# Interface edits in a minibinder against a bacterial GIY-YIG nuclease family protein

The target was a bacterial GIY-YIG nuclease family protein, possibly a single domain of it.

Target sequence: MGKISDAAFKGASGEKYGFQTFTLDSKFENVGAVYVYTKRTEVDGSGVQKFLFIGQTRRLEDAMFKHEKWNCLELNGVNCVCIHLDEDEPSRMKKEEDLLNANKTPCNQ

Starting minibinder, 91 residues: DDEYADFSLEELERAARKLSELYGELLDLAEDEDDRELVRDFFELAATRFATAATREQLARAVAFFSAMFIRLARHVLGDDARPLIERLRQ

The site combined helical target residues (E61, M64, F65, W70, N71, E74 and L75) with loop residues that included L24, D25, S26, G77 and V78. It thus offered aromatic and aliphatic surface interspersed with acidic side chains, which the binder faced with helices 2 and 3. All structures and binding changes described here were computed, not measured.

Each mutant was made from, and compared with, the best design so far, called the parent. Residues belong to the binder unless marked as the target's.

## Helix 3 and the surface around target F65

In silico, the affinity of A47E+H76R improved over that of the starting design. Position 47, on helix 2, made no lasting contact with the target as either alanine or glutamate. On helix 3, R76 lay against target F65, as the histidine had. Arginine can stack on an aromatic ring, and its charge may suit an acidic site, but the contacts did not explain the gain or separate the edits. Both were carried forward.

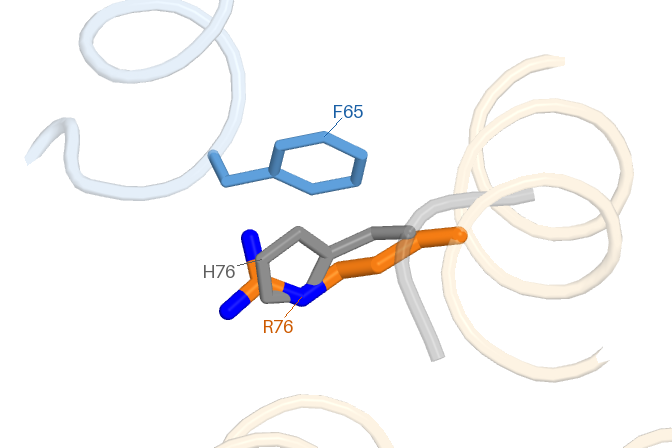
H76R beside target F65, with the old side chain in gray, the new one in orange and the target in blue. These views use one predicted model apiece and draw its polar contacts as dashes; only those that persist from model to model count as bonds in the text.

If tested, R61Y+R72D would be expected to fall far behind the parent. Both arginines sat on helix 3. R61 had formed a salt bridge with target E74, hydrogen-bonded to its backbone and touched target L75 and G77. R72 had lain along target D25, M64 and F65, with a hydrogen bond to the target S26 backbone and a salt bridge to target E61. The mutant could not be placed reliably on the target, so its contacts were unknown. Removing both positive charges while adding a carboxylate near acidic residues was a plausible cause, and the edits were discarded.

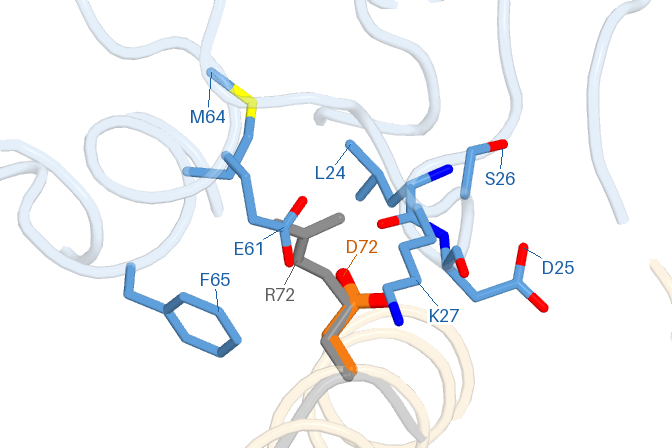
R72D, with the mutant overlaid on the parent's pose, near target D25, S26, E61, M64 and F65.

The predicted consequence of D28A+L73I was preserved binding. Position 28, on helix 1, did not engage the target before or after. On helix 3, I73 took over the leucine's contact with target F65, suggesting that either aliphatic shape could serve there. Elsewhere, L45 settled against target W70 and M69 lost contact with target L24. The parent was kept.

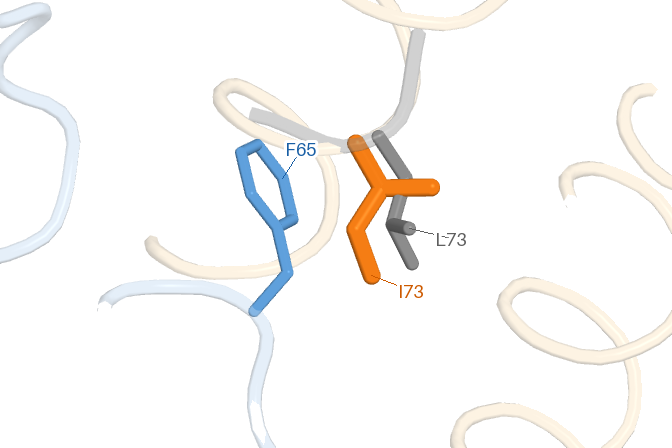
L73I next to target F65.

For A62Q+M69Q, computed binding was essentially unchanged. Position 62 only grazed target E74 with either side chain. Further along helix 3, M69 had rested on target L24 and W70, which the more polar glutamine merely brushed. R61 lost its salt bridge and hydrogen bond to target E74 and its contact with target L75, while D41 gained a hydrogen bond to target H67. That bond may have offset the losses, or the lost contacts may have contributed little. Neither edit was retained.

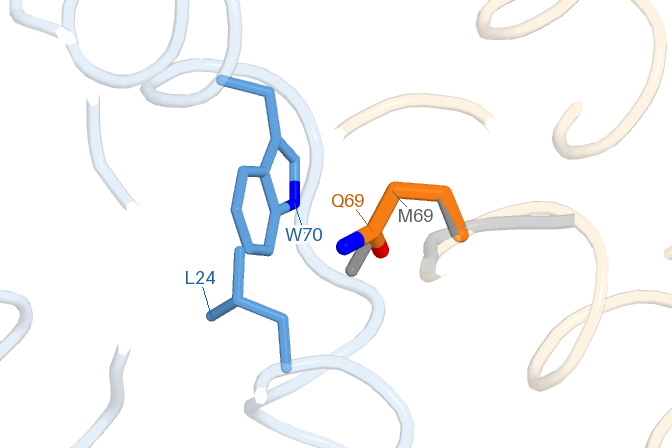
M69Q with target L24 and W70.

## Helix 2 at target N71 and helix 3 at the target D25 loop

The modelled affinity of D1N+L45R rose above the parent's. In the N-terminal loop, D1 had formed a salt bridge with target R40 but also lay near the like-charged target E42, whereas N1 held no stable contact. On helix 2, L45 had only skimmed target W70 and N71. R45 hydrogen-bonded to target N71 and the target H67 backbone, suggesting that a long donor reached polar groups that leucine could not use.

Nearby contacts also shifted. The A62 backbone gained a hydrogen bond to target E74, and R72 gained one to the target E61 backbone. R49 lost its bond to target N71, and R61 lost its salt bridge and hydrogen bond to target E74. The gain could not be assigned to either edit alone, and both entered the parent.

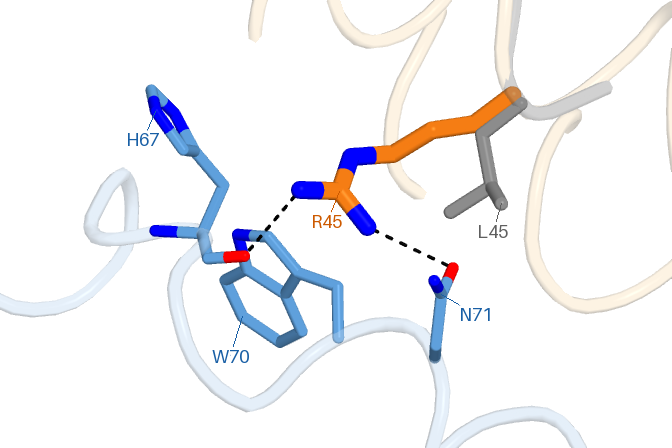
L45R among target H67, W70 and N71.

In a test, R45E+I71L would be expected to trail the parent by a wide margin. E45 lost the arginine's hydrogen bonds and scarcely reached target N71. On helix 3, L71 met target D25 as isoleucine had, while R72 exchanged its backbone hydrogen bond at target E61 for one at target L24. Glutamate is shorter than arginine and its carboxylate cannot donate hydrogen bonds, making R45E the likelier cause, although it was not isolated. The parent stood.

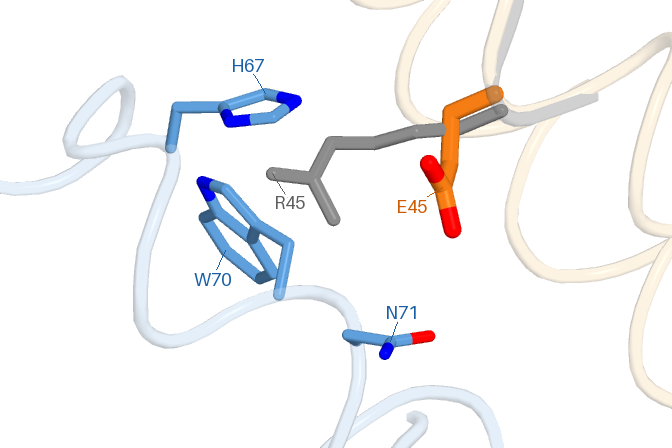
R45E facing target H67, W70 and N71.

The computed effect of L38Y+R45N was weakened binding. On helix 2, Y38 kept the leucine's contact with target F65. N45 made only a glancing contact with target N71, without the arginine's hydrogen bonds. R76 gained a salt bridge to target D62, and R72 lost its bond to the target E61 backbone. Asparagine can donate hydrogen bonds but was probably too short here, though a cost from the tyrosine remained possible. Both edits were dropped.

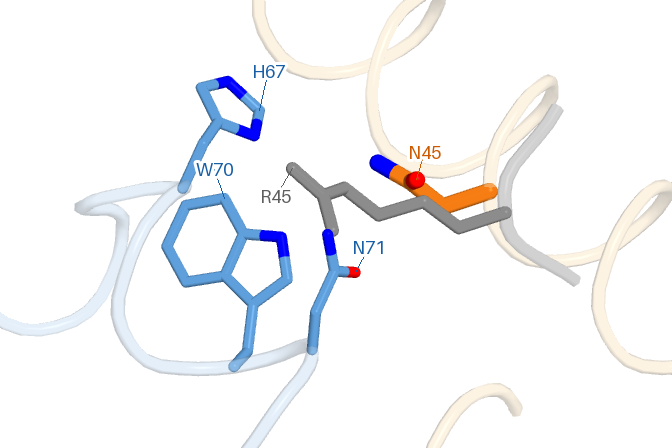
R45N alongside target H67, W70 and N71.

With A68K, predicted binding stayed at about the parent's level. Lysine at this helix 3 position touched target L24 and D25, as alanine had, but formed no salt bridge with the aspartate. R72 again lost its bond to the target E61 backbone. Simply placing a positive charge near an acidic residue appeared insufficient for a gain, and alanine was kept.

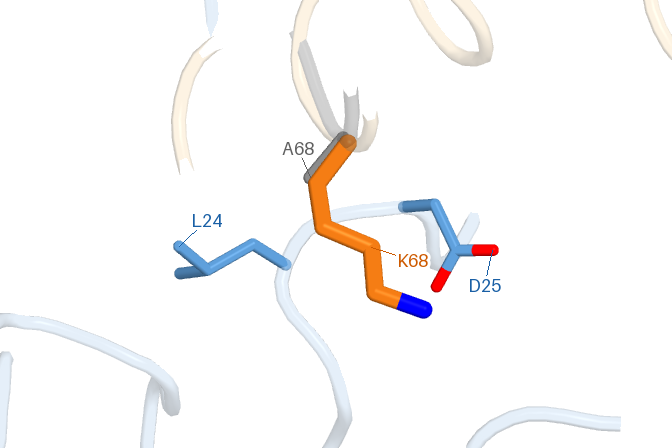
A68K beside target L24 and D25.

In silico, the affinity of R45Q+R72L declined sharply. Q45 brushed target W70 and N71 without reproducing the arginine's hydrogen bonds. L72 still touched target D25 and F65, but gave up the contact with target M64, the bonds to the target S26 and E61 backbones and the salt bridge to target E61. Nonpolar contact alone seemed a poor substitute, although the loss could have arisen at either position. The mutant was set aside.

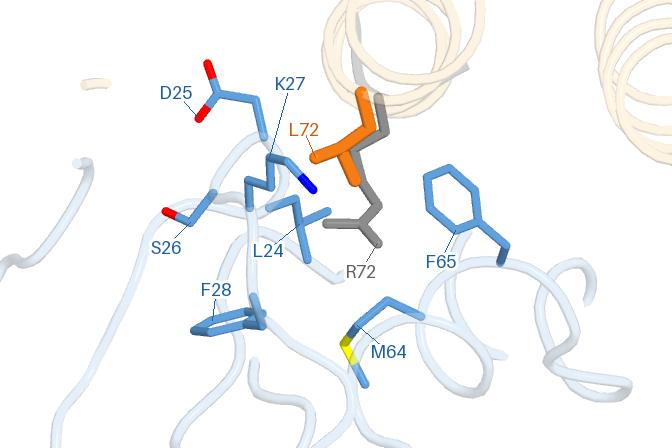
R72L near target L24, D25, S26, M64 and F65.

If tested, R72K would be expected to come out ahead of the parent. Lysine kept the contacts with target D25, M64 and F65, the hydrogen bond to the target S26 backbone and the salt bridge to target E61, though not the bond to that glutamate's backbone. L38 gained contact with target K66, and M69 parted from target L24. Lysine's smaller charged group may have fitted more comfortably, but the contacts gave no definite reason. As the only edit, R72K accounted for the predicted gain, and it was carried forward.

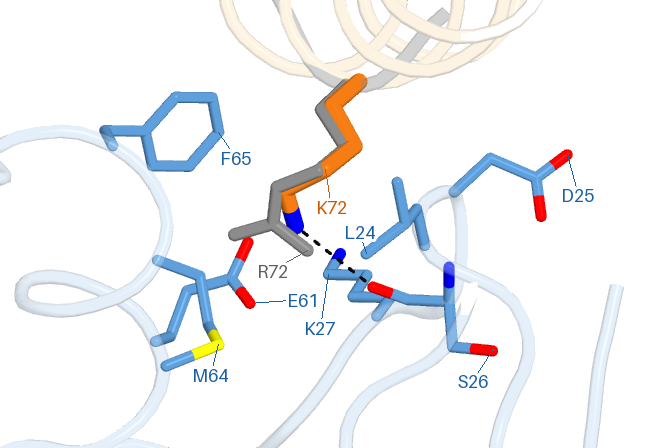
R72K surrounded by target D25, S26, E61, M64 and F65.

## The target F65 and E74 surfaces and the periphery

The predicted result of R76M was weaker binding. Methionine lay against target F65, as arginine had, while L38 lost contact with target K66 and R90 gained a salt bridge to target D25. Covering the ring was therefore apparently not enough. Arginine's charge or its flat guanidinium group may have mattered, even without a salt bridge in the parent. R76 was retained.

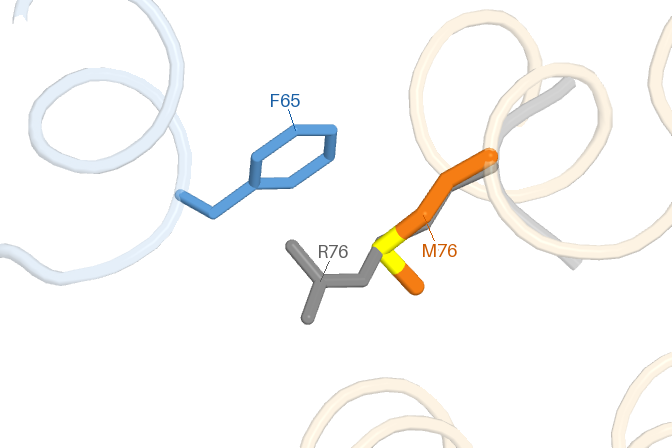
R76M against target F65.

For L38Y+R49Y, modelled binding deteriorated greatly. Y38 preserved the leucine's contacts with target F65 and K66. Further along helix 2, R49 had lain across target E74 and L75 and formed a salt bridge with the glutamate. Y49 touched target E74 and N71 and hydrogen-bonded to the latter, but lost the salt bridge and the contact with target L75. R61 regained its salt bridge and hydrogen bond to target E74 without rescuing the mutant. The charge pair at position 49 may have been hard to replace, although the bulkier Y38 could also have contributed. Neither edit was kept.

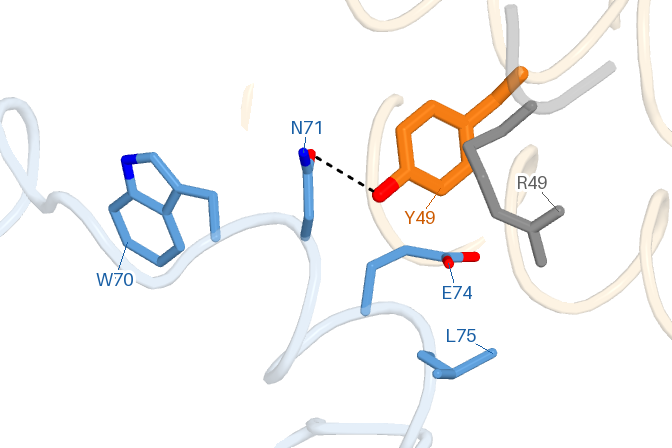
R49Y with target W70, N71, E74 and L75.

The computed affinity of M69G+R76Q fell far below the parent's. G69 had no side chain to replace the methionine against target W70, and Q76 still met target F65 but carried no charge. L38 lost contact with target K66 and A62 its backbone bond to target E74, while R45 drew against target N71 and A68 against target D25. Glycine may have left a gap and destabilized helix 3, and a neutral residue at position 76 had already fared poorly. Both edits could have contributed, and both were discarded.

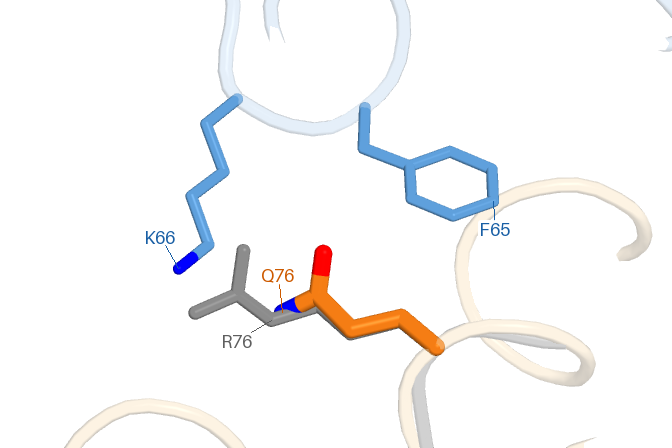
R76Q near target F65 and K66, with the parent overlaid on the mutant's pose.

R45K+K72I was predicted to finish far behind the parent if tested. In this parent, R45 rested on target W70 and hydrogen-bonded to target N71, whereas K45 only grazed target H67. I72 kept contact with target D25 and F65 but lost target M64, the bond to the target S26 backbone and the salt bridge to target E61. Target D25 gained a contact with A68 and a salt bridge with R90, while L38 left target K66. Positive charge alone did not reproduce the R45 contacts, though the isoleucine may have caused much of the decline. The parent was unchanged.

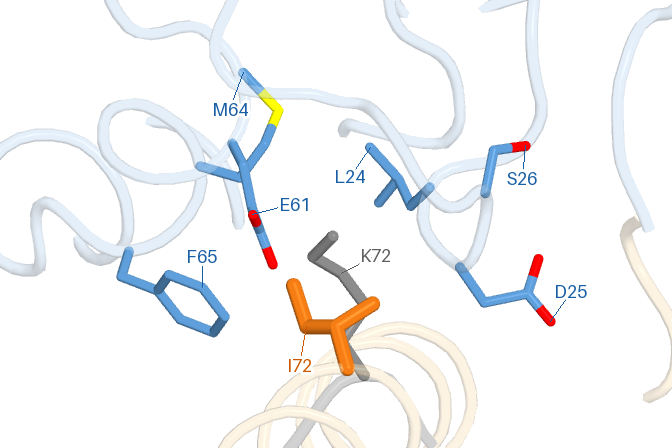
K72I in the R45K+K72I mutant, near target D25, S26, E61, M64 and F65.

The modelled consequence of R45Q+K72I was greatly weakened binding. Q45 held no persistent contact in place of the arginine's with target W70 and N71. I72 again retained only target D25 and F65, and L38 again lost target K66. The mutant was dropped. Every mutant lacking a positive charge at position 72 had now scored far below its parent, which suggested a need for that charge, although each also carried another edit.

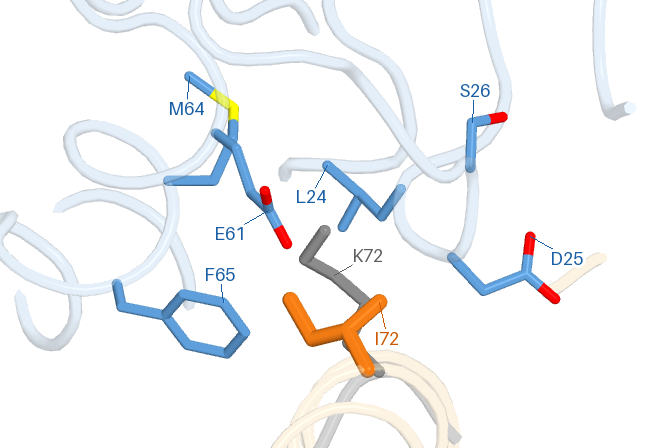
K72I in the R45Q+K72I mutant, with target D25, S26, E61, M64 and F65.

With N1H, predicted binding persisted about unchanged. Neither asparagine nor histidine engaged the target consistently, as might be expected of a flexible chain end. N1 remained in the parent.

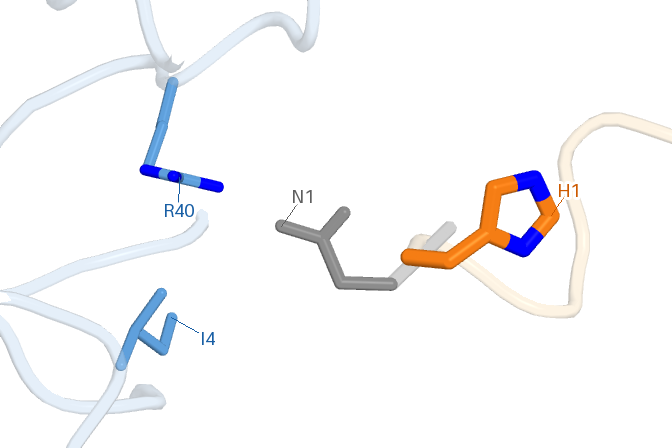
N1H shown with target I4 and R40.

In silico, the affinity of R49E+R61G dropped steeply. E49 still touched target E74, but replaced the salt bridge with closely spaced negative charges and no longer reached target L75. G61 lost the arginine's contact with target G77. The A62 backbone bond to target E74 and the L38 contact with target K66 also disappeared, while A68 met target D25. Charge repulsion was a likely cause, perhaps compounded by glycine loosening helix 3. The edits were not adopted.

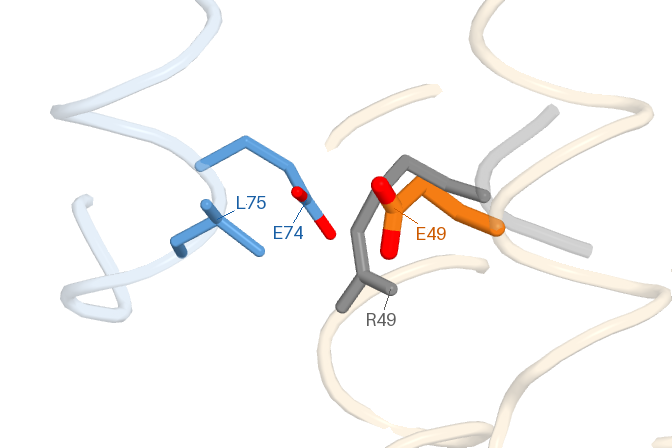
R49E opposite target E74 and L75.

## The interface as a whole

The best design was D1N+L45R+A47E+R72K+H76R. It was predicted to bind far better than the starting design, and its interface was modelled with confidence.

Final sequence: NDEYADFSLEELERAARKLSELYGELLDLAEDEDDRELVRDFFERAETRFATAATREQLARAVAFFSAMFIKLARRVLGDDARPLIERLRQ

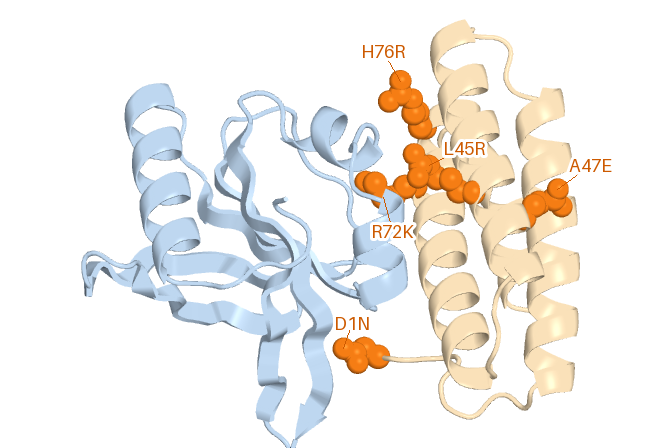
The final complex, with the target in pale blue, the binder in pale orange and the side chains that differ from the start as orange spheres.

The predictions favored a nonpolar center bordered by long, positively charged side chains. In the center, L38 and L73 covered target F65, F42 and M69 covered target W70, and the binder's own F65 lay among target L24, W70, E74 and V78. The binder's interface phenylalanines were never edited, so their importance was inferred from contacts alone.

At the border, single edits supported lysine over arginine at position 72, reaching target E61 and the target S26 backbone, and arginine over methionine at position 76, against target F65. Paired edits pointed less directly to arginine at position 45, as a long donor to target N71, and at position 49, as the charge partner of target E74. Positions 1, 28, 62, 68 and 73 tolerated the replacements tried, and position 69 tolerated glutamine.

The predictions argued against acidic or neutral replacements at positions 45, 49 and 72, neutral ones at position 76, and glycine at the helix 3 positions tried. Added positive charge was not favored everywhere: it appeared most useful where the side chain had the length and shape to reach a specific partner on the target.